The target was a component of the glycine reductase complex from Halobacteroidaceae.

Target sequence: MAQYLIVTDNPLVKENVELDINYCESLDEVMITTRDLVHSRYKLITHPLSGSVKPVQSPYKSIILQKIKNNKLNYKSLRIIESAITKVEQFKKNYTDRDYPKEVLKDYQTIDFSLLQSGLEKI

Starting binder sequence: SEEQLEELFKIFERILSFNGGESPEDVEDLVELMVAILENNGGFTSPRARKFVKELLKKVYKQ

Predicted starting complex, target first:
């Protein structure tokens, strides 16, 4: 049976998705948790940063990973998550210093959930 | 449904308004995000999605 895991800081995902969830309190935690899971023999199913969305525009991210049967580190996944962490560090002040209205935070949650649902179609 | 689509466009308007004054590159990233959501979740063809997003940009940013 395929073993999937979602790493997310989005409460809407936590409340509405039945896959196993590693819930995080921040985007930084999502990225670090994802990197740790890749080292623990998971591979990325979804890209941690899409080419169409910069991390500075949304405080929410949901990532799907899959446990790998063999005991090999997935090098492609590692390169991707390390690049994403670097980009997040470049724009970190925009996440933590931005004053998001409550309505806008909920809007970003809805968008992230919609993107996650598209990723779930791959599994 | 038409109600779900109206709600989605209101979400897009708020996100665009909040990000007003961003660089042209950041606005283009938002455009691609909105097009992708319309294609994947709204059933839009790519040309139709791009047309709707362009009209929305004109509405929000022509001020």

Nothing was measured in the laboratory; all structures and effects on binding are computational predictions.

## Round 1

Carrying asparagine in place of Arg14, isoleucine in place of Phe18 and lysine in place of Glu22, the binder was predicted to bind far worse than the parent sequence, initially the starting design. In its first helix, Asn14 kept only a hydrogen bond where arginine had formed a salt bridge with target Asp107, and Ile18 lost the ring's packing against target Val104. In the following loop, Lys22 replaced a salt bridge to target Arg98 with a likely repulsion. Any of these could have contributed.

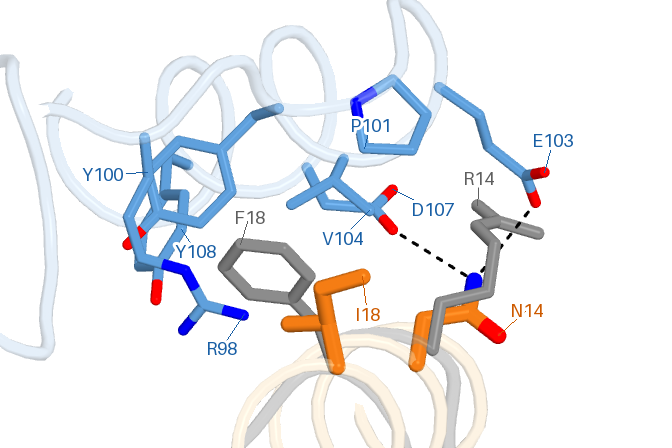
Isoleucine in place of Phe18 and asparagine in place of Arg14 near target Arg98, Tyr100, Val104 and Asp107, with old side chains gray, new ones orange and target residues blue. These views use one predicted model apiece and draw its polar contacts as dashes; some don't hold up in repeat predictions, and the text doesn't count them.

## Round 2

Methionine in place of Ile11 and tyrosine in place of Leu33 together reduced predicted binding sharply. Ile11, in the first helix, had rested against target Asp107, Thr110 and Ile111, and Leu33, in the second, against target Ile111 and Leu115. Both changes thus altered the packing around the same target isoleucine, but the variant could not be placed reliably, and their effects remained inseparable.

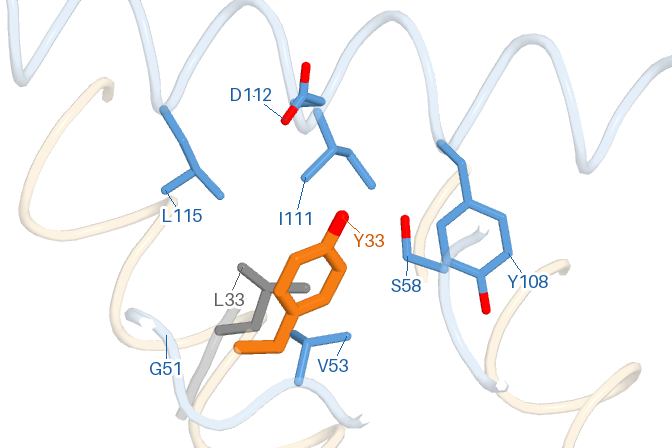
Tyrosine in place of Leu33, with target Tyr108, Ile111 and Leu115.

## Round 3

With threonine in place of Glu25, histidine in place of Asp26 and glutamine in place of Glu32, modelled binding strength seemed far lower than for the parent sequence. Of these second-helix residues, Asp26 had formed a salt bridge with target Lys54, Glu25 had grazed that lysine, and Glu32 had made no lasting contact. No dependable pose emerged, although removing negative charge beside a lysine was a plausible cost.

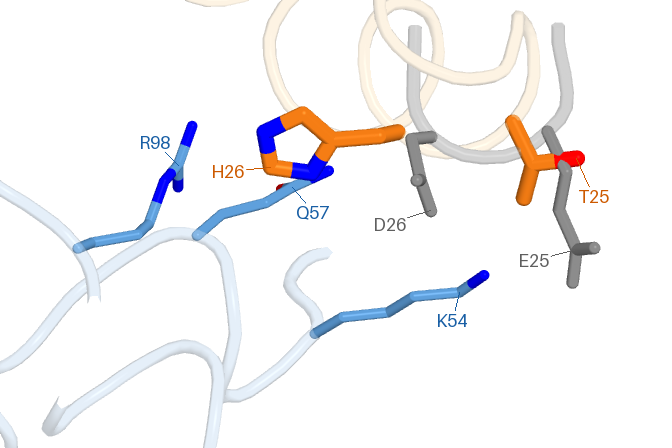
Histidine in place of Asp26 and threonine in place of Glu25, overlaid on the parent's pose near target Lys54, Gln57 and Arg98.

## Round 4

For the variant with phenylalanine in place of Leu30, lysine in place of Glu32 and alanine in place of Asn40, all in the second helix, computed affinity declined steeply. Phe30 lay against target Val56, whereas leucine had met target Gln57. Lys32 stayed clear of the target, Ala40 only brushed target Ser118 as before, and binder Phe12 gained contact with target Ile111. These modest shifts did not explain so large a loss.

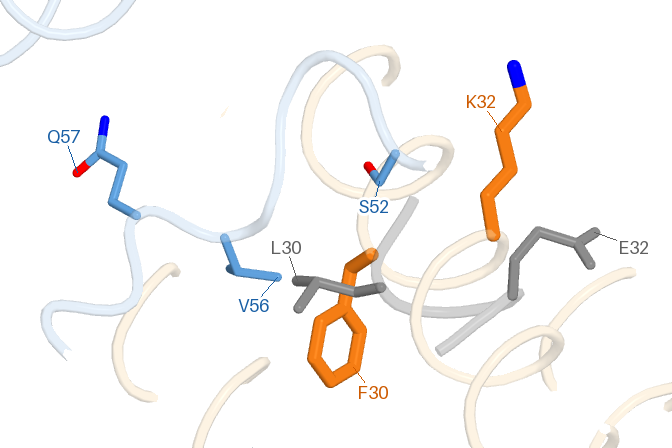
Phenylalanine in place of Leu30 and lysine in place of Glu32, with target Ser52, Val56 and Gln57.

## Round 5

Given threonine in place of Ile11, glutamate in place of Arg14 and isoleucine in place of Leu30, the binder was expected to bind much worse than the parent sequence. Its position on the target was uncertain. Binder Arg14 had lain against target Glu103 and paired with target Asp107, so a glutamate there would probably be repelled. Threonine also offered less nonpolar surface to target Ile111, and Ile30 altered the shape presented to target Gln57.

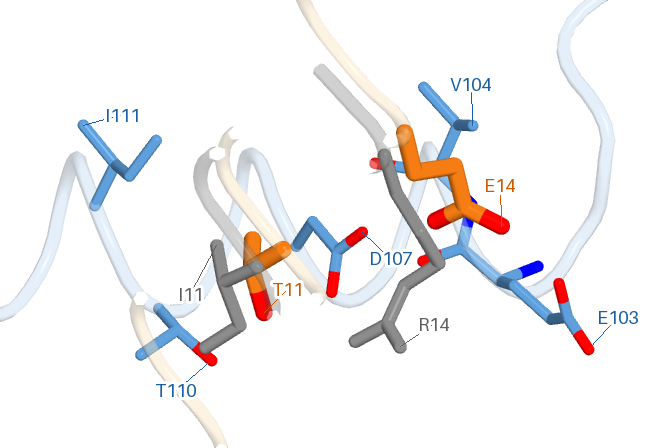
Threonine in place of Ile11 and glutamate in place of Arg14, superimposed on the parent's pose near target Glu103, Asp107 and Ile111.

## Round 6

Glutamine in place of Leu30, tyrosine in place of Glu32 and threonine in place of Leu33 combined to lower predicted binding greatly. No trustworthy complex was obtained. The binder's leucines had covered target Gln57, Ile111 and Leu115, and more polar replacements may have left the second helix with too little hydrophobic surface to settle there.

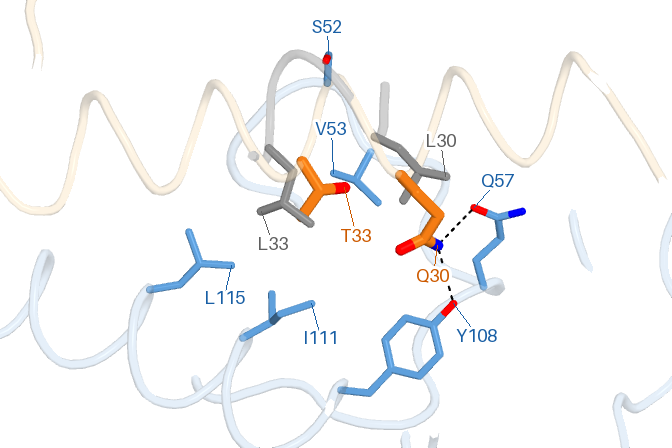
Threonine in place of Leu33 and glutamine in place of Leu30, with target Gln57, Ile111 and Leu115.

## Round 7

With asparagine in place of Asp29, aspartate in place of Glu32 and valine in place of Asn40, predicted binding strength appeared lower than for the parent sequence. Along the second helix, Asn29 only skimmed target Lys54, against which aspartate had packed, and binder Asp26 lost its salt bridge to that lysine. Asp32 grazed target Ser52, and Val40 settled against target Ser118. The looser hold on the lysine may have outweighed these additions.

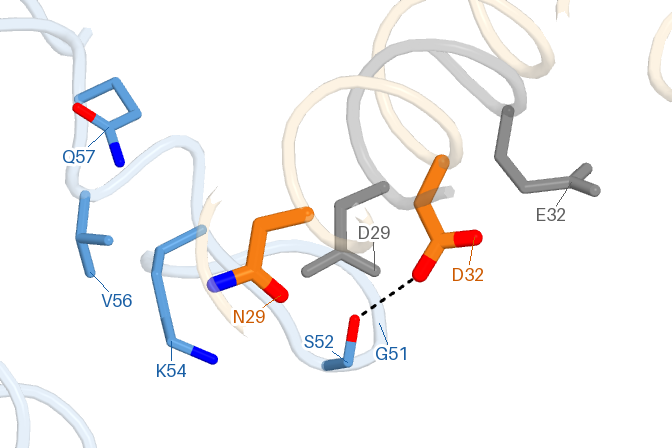
Asparagine in place of Asp29 and aspartate in place of Glu32, with target Ser52 and Lys54.

## Round 8

For the variant with tyrosine in place of Ile11, tyrosine in place of Glu22 and threonine in place of Glu32, modelled affinity fell a long way. The binding arrangement was unresolved. A bulky ring may have fitted poorly where binder Ile11 had met target Asp107, Thr110 and Ile111, but the changes also removed the charge that paired the binder's loop with target Arg98.

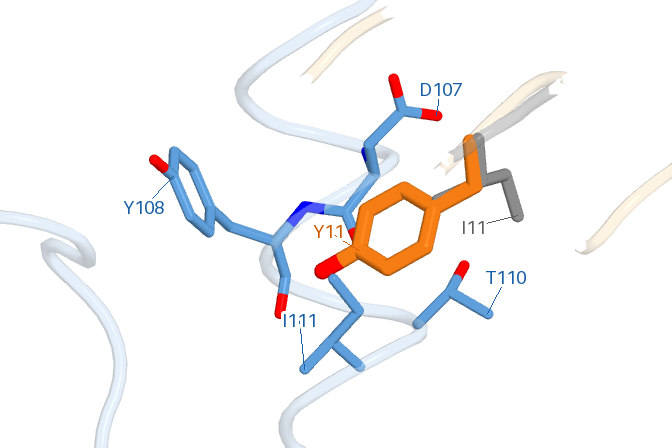
Tyrosine in place of Ile11, laid over the parent's pose beside target Asp107, Thr110 and Ile111.

## Round 9

Carrying valine in place of Ile11, histidine in place of Phe18 and tyrosine in place of Leu30, the binder was computed to bind far more weakly than the parent sequence. Again, no pose was credible. Binder Phe18 had nestled among target Arg98, Tyr100, Pro101 and Val104, a site probably less suited to a smaller, polar ring. Valine also shortened the side chain facing target Ile111, while tyrosine added bulk beside target Gln57.

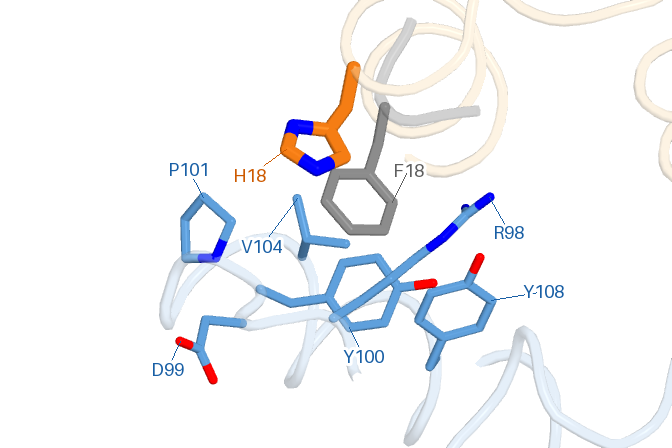
Histidine in place of Phe18, with target Arg98, Tyr100, Pro101 and Val104.

## Round 10

Glutamine in place of Glu22 and histidine in place of Ala36 together boosted predicted binding. In the binder's loop, Gln22 gave up the salt bridge to target Arg98 and retained only a glancing contact, suggesting that the bridge was dispensable. In the second helix, His36 just reached target Leu115, with which alanine had made no steady contact. So light a touch did not readily account for the gain. Both changes were kept, and this variant became the parent sequence.

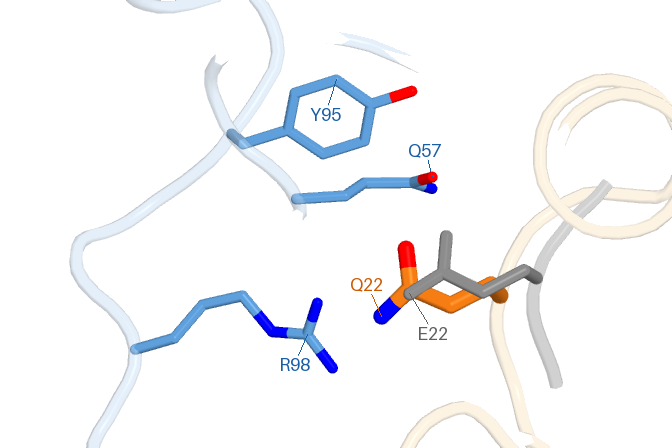
Glutamine in place of Glu22, with target Gln57, Tyr95 and Arg98.

## Round 11

With glutamate in place of Gln4 and aspartate in place of Glu32, computed binding strength seemed level with that of the parent sequence. Neither binder position, in the first and second helices respectively, touched the target consistently before or after, in keeping with the outcome. The changes were not retained.

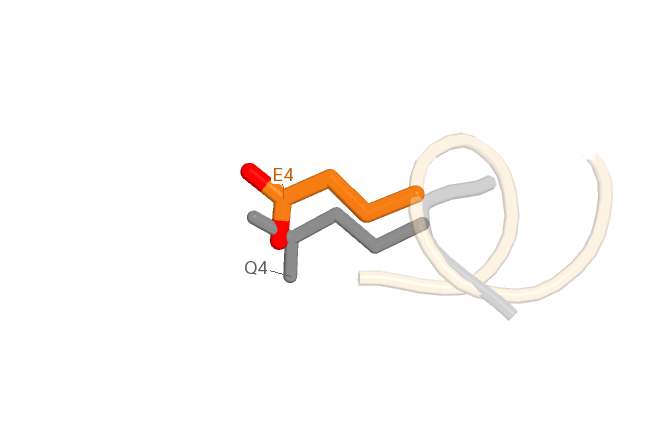
Glutamate in place of Gln4, with no target residue near enough to be drawn.

## Round 12

For the variant with glutamate in place of Asn19, aspartate in place of Glu32 and tyrosine in place of Leu33, predicted affinity declined. In the first helix, Glu19 preserved a hydrogen bond to target Tyr108, turned the one to target Arg98 into a salt bridge, and reached target Gln57. Tyr33 met target Val56, Tyr108 and Ile111 but left target Gly51, Val53 and Leu115, which leucine had covered in the current parent. Asp32 stayed out of contact. Binder Ile15 and Phe18 lost their packing on target Ile111 and Arg98 respectively, so the new interactions may have come at the expense of existing ones.

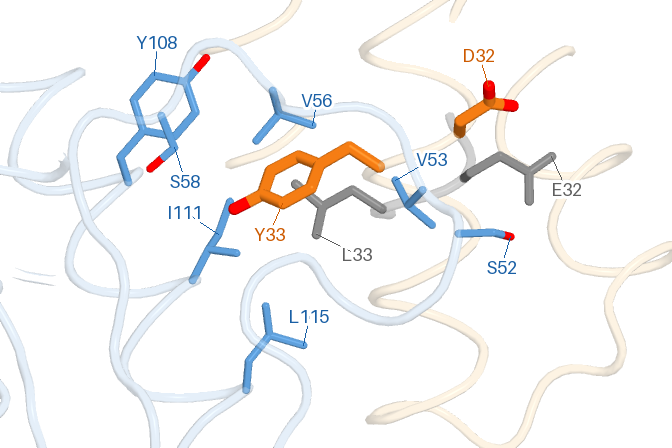
Tyrosine in place of Leu33 and aspartate in place of Glu32, with target Val56, Tyr108, Ile111 and Leu115.

## Round 13

Bearing only glutamate in place of Asn19 and tyrosine in place of Leu33, the binder was predicted to bind worse than the parent sequence. The preceding decline therefore had not required Asp32. Glu19 made the same contacts as in that round, Tyr33 lay against target Tyr108 and Ile111, and binder Ile15 and Phe18 suffered the same losses. Binder Asp26 also paired with target Arg98, but the extra salt bridging evidently did not compensate.

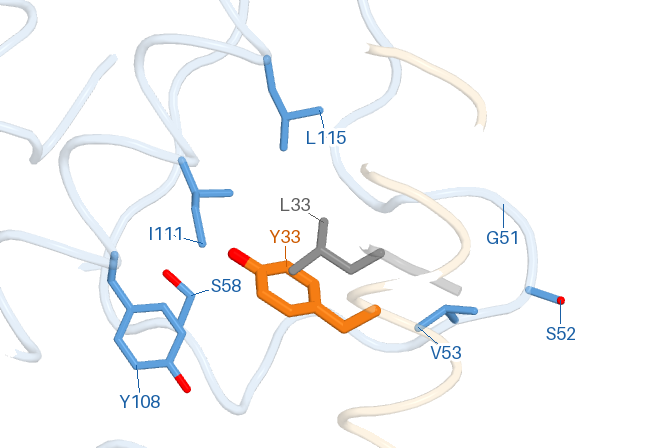
Tyrosine in place of Leu33, with target Val53, Tyr108, Ile111 and Leu115.

## Round 14

The joint effect of threonine in place of Ile15 and phenylalanine in place of Asp26 was to reduce modelled binding. In the first helix, the smaller, polar Thr15 scarcely reached target Asp107, Tyr108 and Ile111, against which isoleucine had fitted closely. Phe26 exchanged the salt bridge to target Lys54 for packing against target Gln57, and binder Asn41 lost its hydrogen bond to target Ser114. Either change could have been responsible.

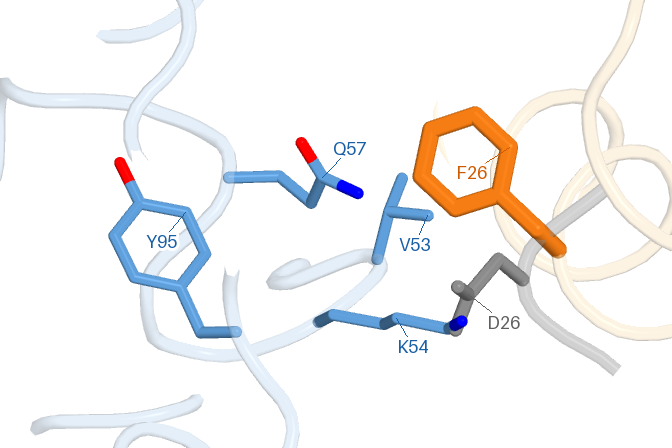
Phenylalanine in place of Asp26, with target Lys54, Gln57 and Tyr95.

## Round 15

With lysine in place of Ile11 and tyrosine in place of Asn41, expected binding strength was far below that of the parent sequence. The variant found no convincing position on the target. Lysine put a charge where the binder had presented a nonpolar group to target Ile111, which was probably unfavorable despite the nearby target Asp107. At the end of the second helix, tyrosine replaced an amide that had hydrogen-bonded to target Ser114 and Ser118.

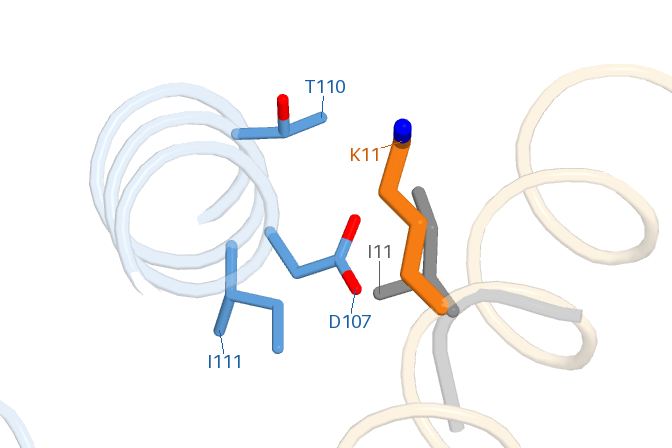
Lysine in place of Ile11, with target Asp107, Thr110 and Ile111.

## Round 16

For the variant with tyrosine in place of Ile15, valine in place of Phe18 and lysine in place of His36, computed affinity dropped greatly. Its contacts could not be assigned with confidence. Tyr15 may have crowded target Tyr108, while Val18 was probably too small to fill the site beside target Tyr100 and Pro101. Lys36 replaced a residue that had only brushed target Leu115.

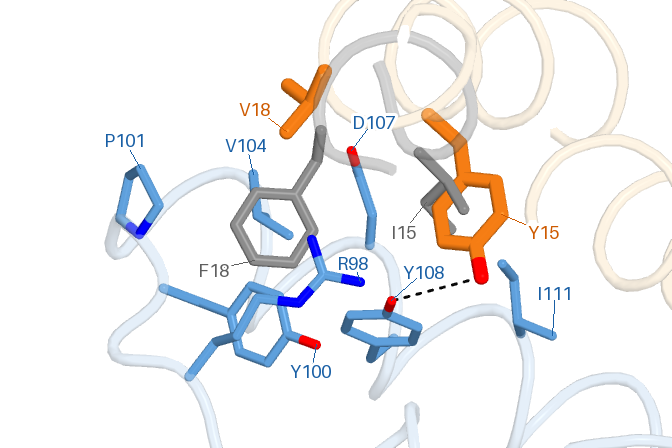
Valine in place of Phe18 and tyrosine in place of Ile15, with target Tyr100, Pro101, Val104 and Tyr108.

## Round 17

Carrying leucine in place of Phe12, tyrosine in place of Leu33 and isoleucine in place of Asn41, the binder was predicted to bind better than the parent sequence. Position 12, in the first helix, made no steady target contact with either residue. Tyr33 left leucine's former partners to lie against target Gln57, Ser58 and Tyr108. Ile41 traded hydrogen bonds to target Ser114 and Ser118 for packing against target Ser114 and Leu115, possibly covering the leucine that position 33 had vacated.

Binder His36 also settled against target Ser50 and Leu115, and binder Asn40 gained a backbone hydrogen bond to target Ser118, although binder Ile15 lost contact with target Ile111. Because Tyr33 had appeared in poorer variants too, its value probably depended on the accompanying residues. All three changes were kept.

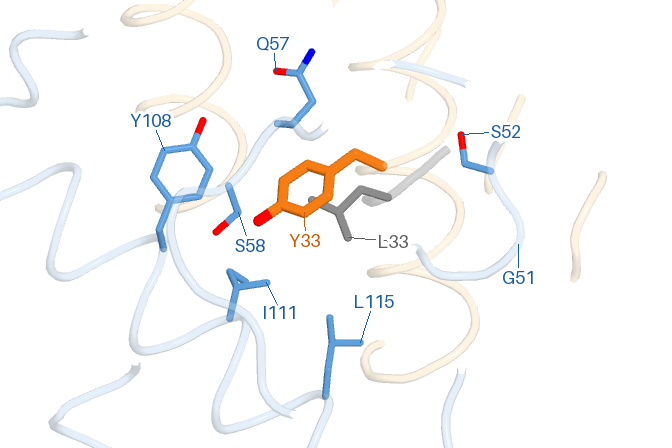
Tyrosine in place of Leu33, with target Gln57, Ser58 and Tyr108.

## Final design and target preferences

The round 17 variant was the best overall, with a confidently modelled interface and far better predicted binding than the starting design, from which it differed by Leu12, Gln22, Tyr33, His36 and Ile41.

Final binder sequence: SEEQLEELFKILERILSFNGGQSPEDVEDLVEYMVHILENIGGFTSPRARKFVKELLKKVYKQ

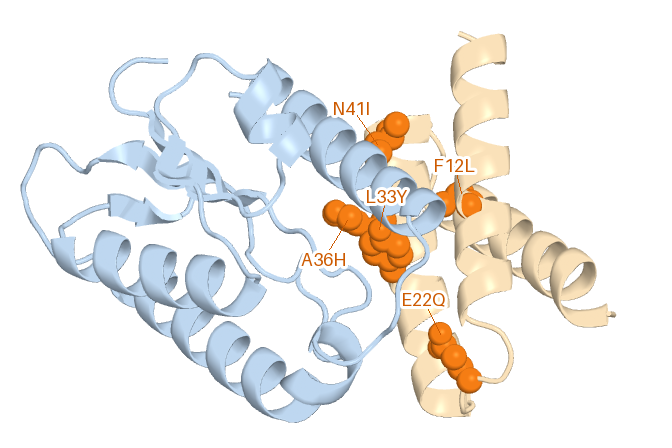
The final complex, with the target pale blue, the binder pale orange and side chains that differ from the start shown as orange spheres.

No change was tested alone, so the preferences of individual positions were inferred. On the binder's first helix, the predictions favored isoleucines at 11 and 15 against the target surface formed by Asp107, Tyr108, Thr110 and Ile111, and a large hydrophobic ring at 18 beside target Tyr100, Pro101 and Val104. They also favored a positive side chain at 14 for target Glu103 and Asp107, and a neutral amide at 19 for target Arg98 and Tyr108.

On the second helix, they favored aspartate at 29 beside target Lys54, leucine at 30 against target Gln57, and nonpolar cover for target Ile111 and Leu115. In the final design, binder Ile37, His36 and Ile41 supplied that cover, with Tyr33 against target Tyr108 and binder Asn40 hydrogen-bonded to target Ser118 and Lys122.

The predictions weighed against replacing binder Ile11, Phe18 or Leu30, since every variant that did so fared far worse. They also discouraged placing like charges near target Arg98 or Asp107, and adding salt bridges at the expense of close packing.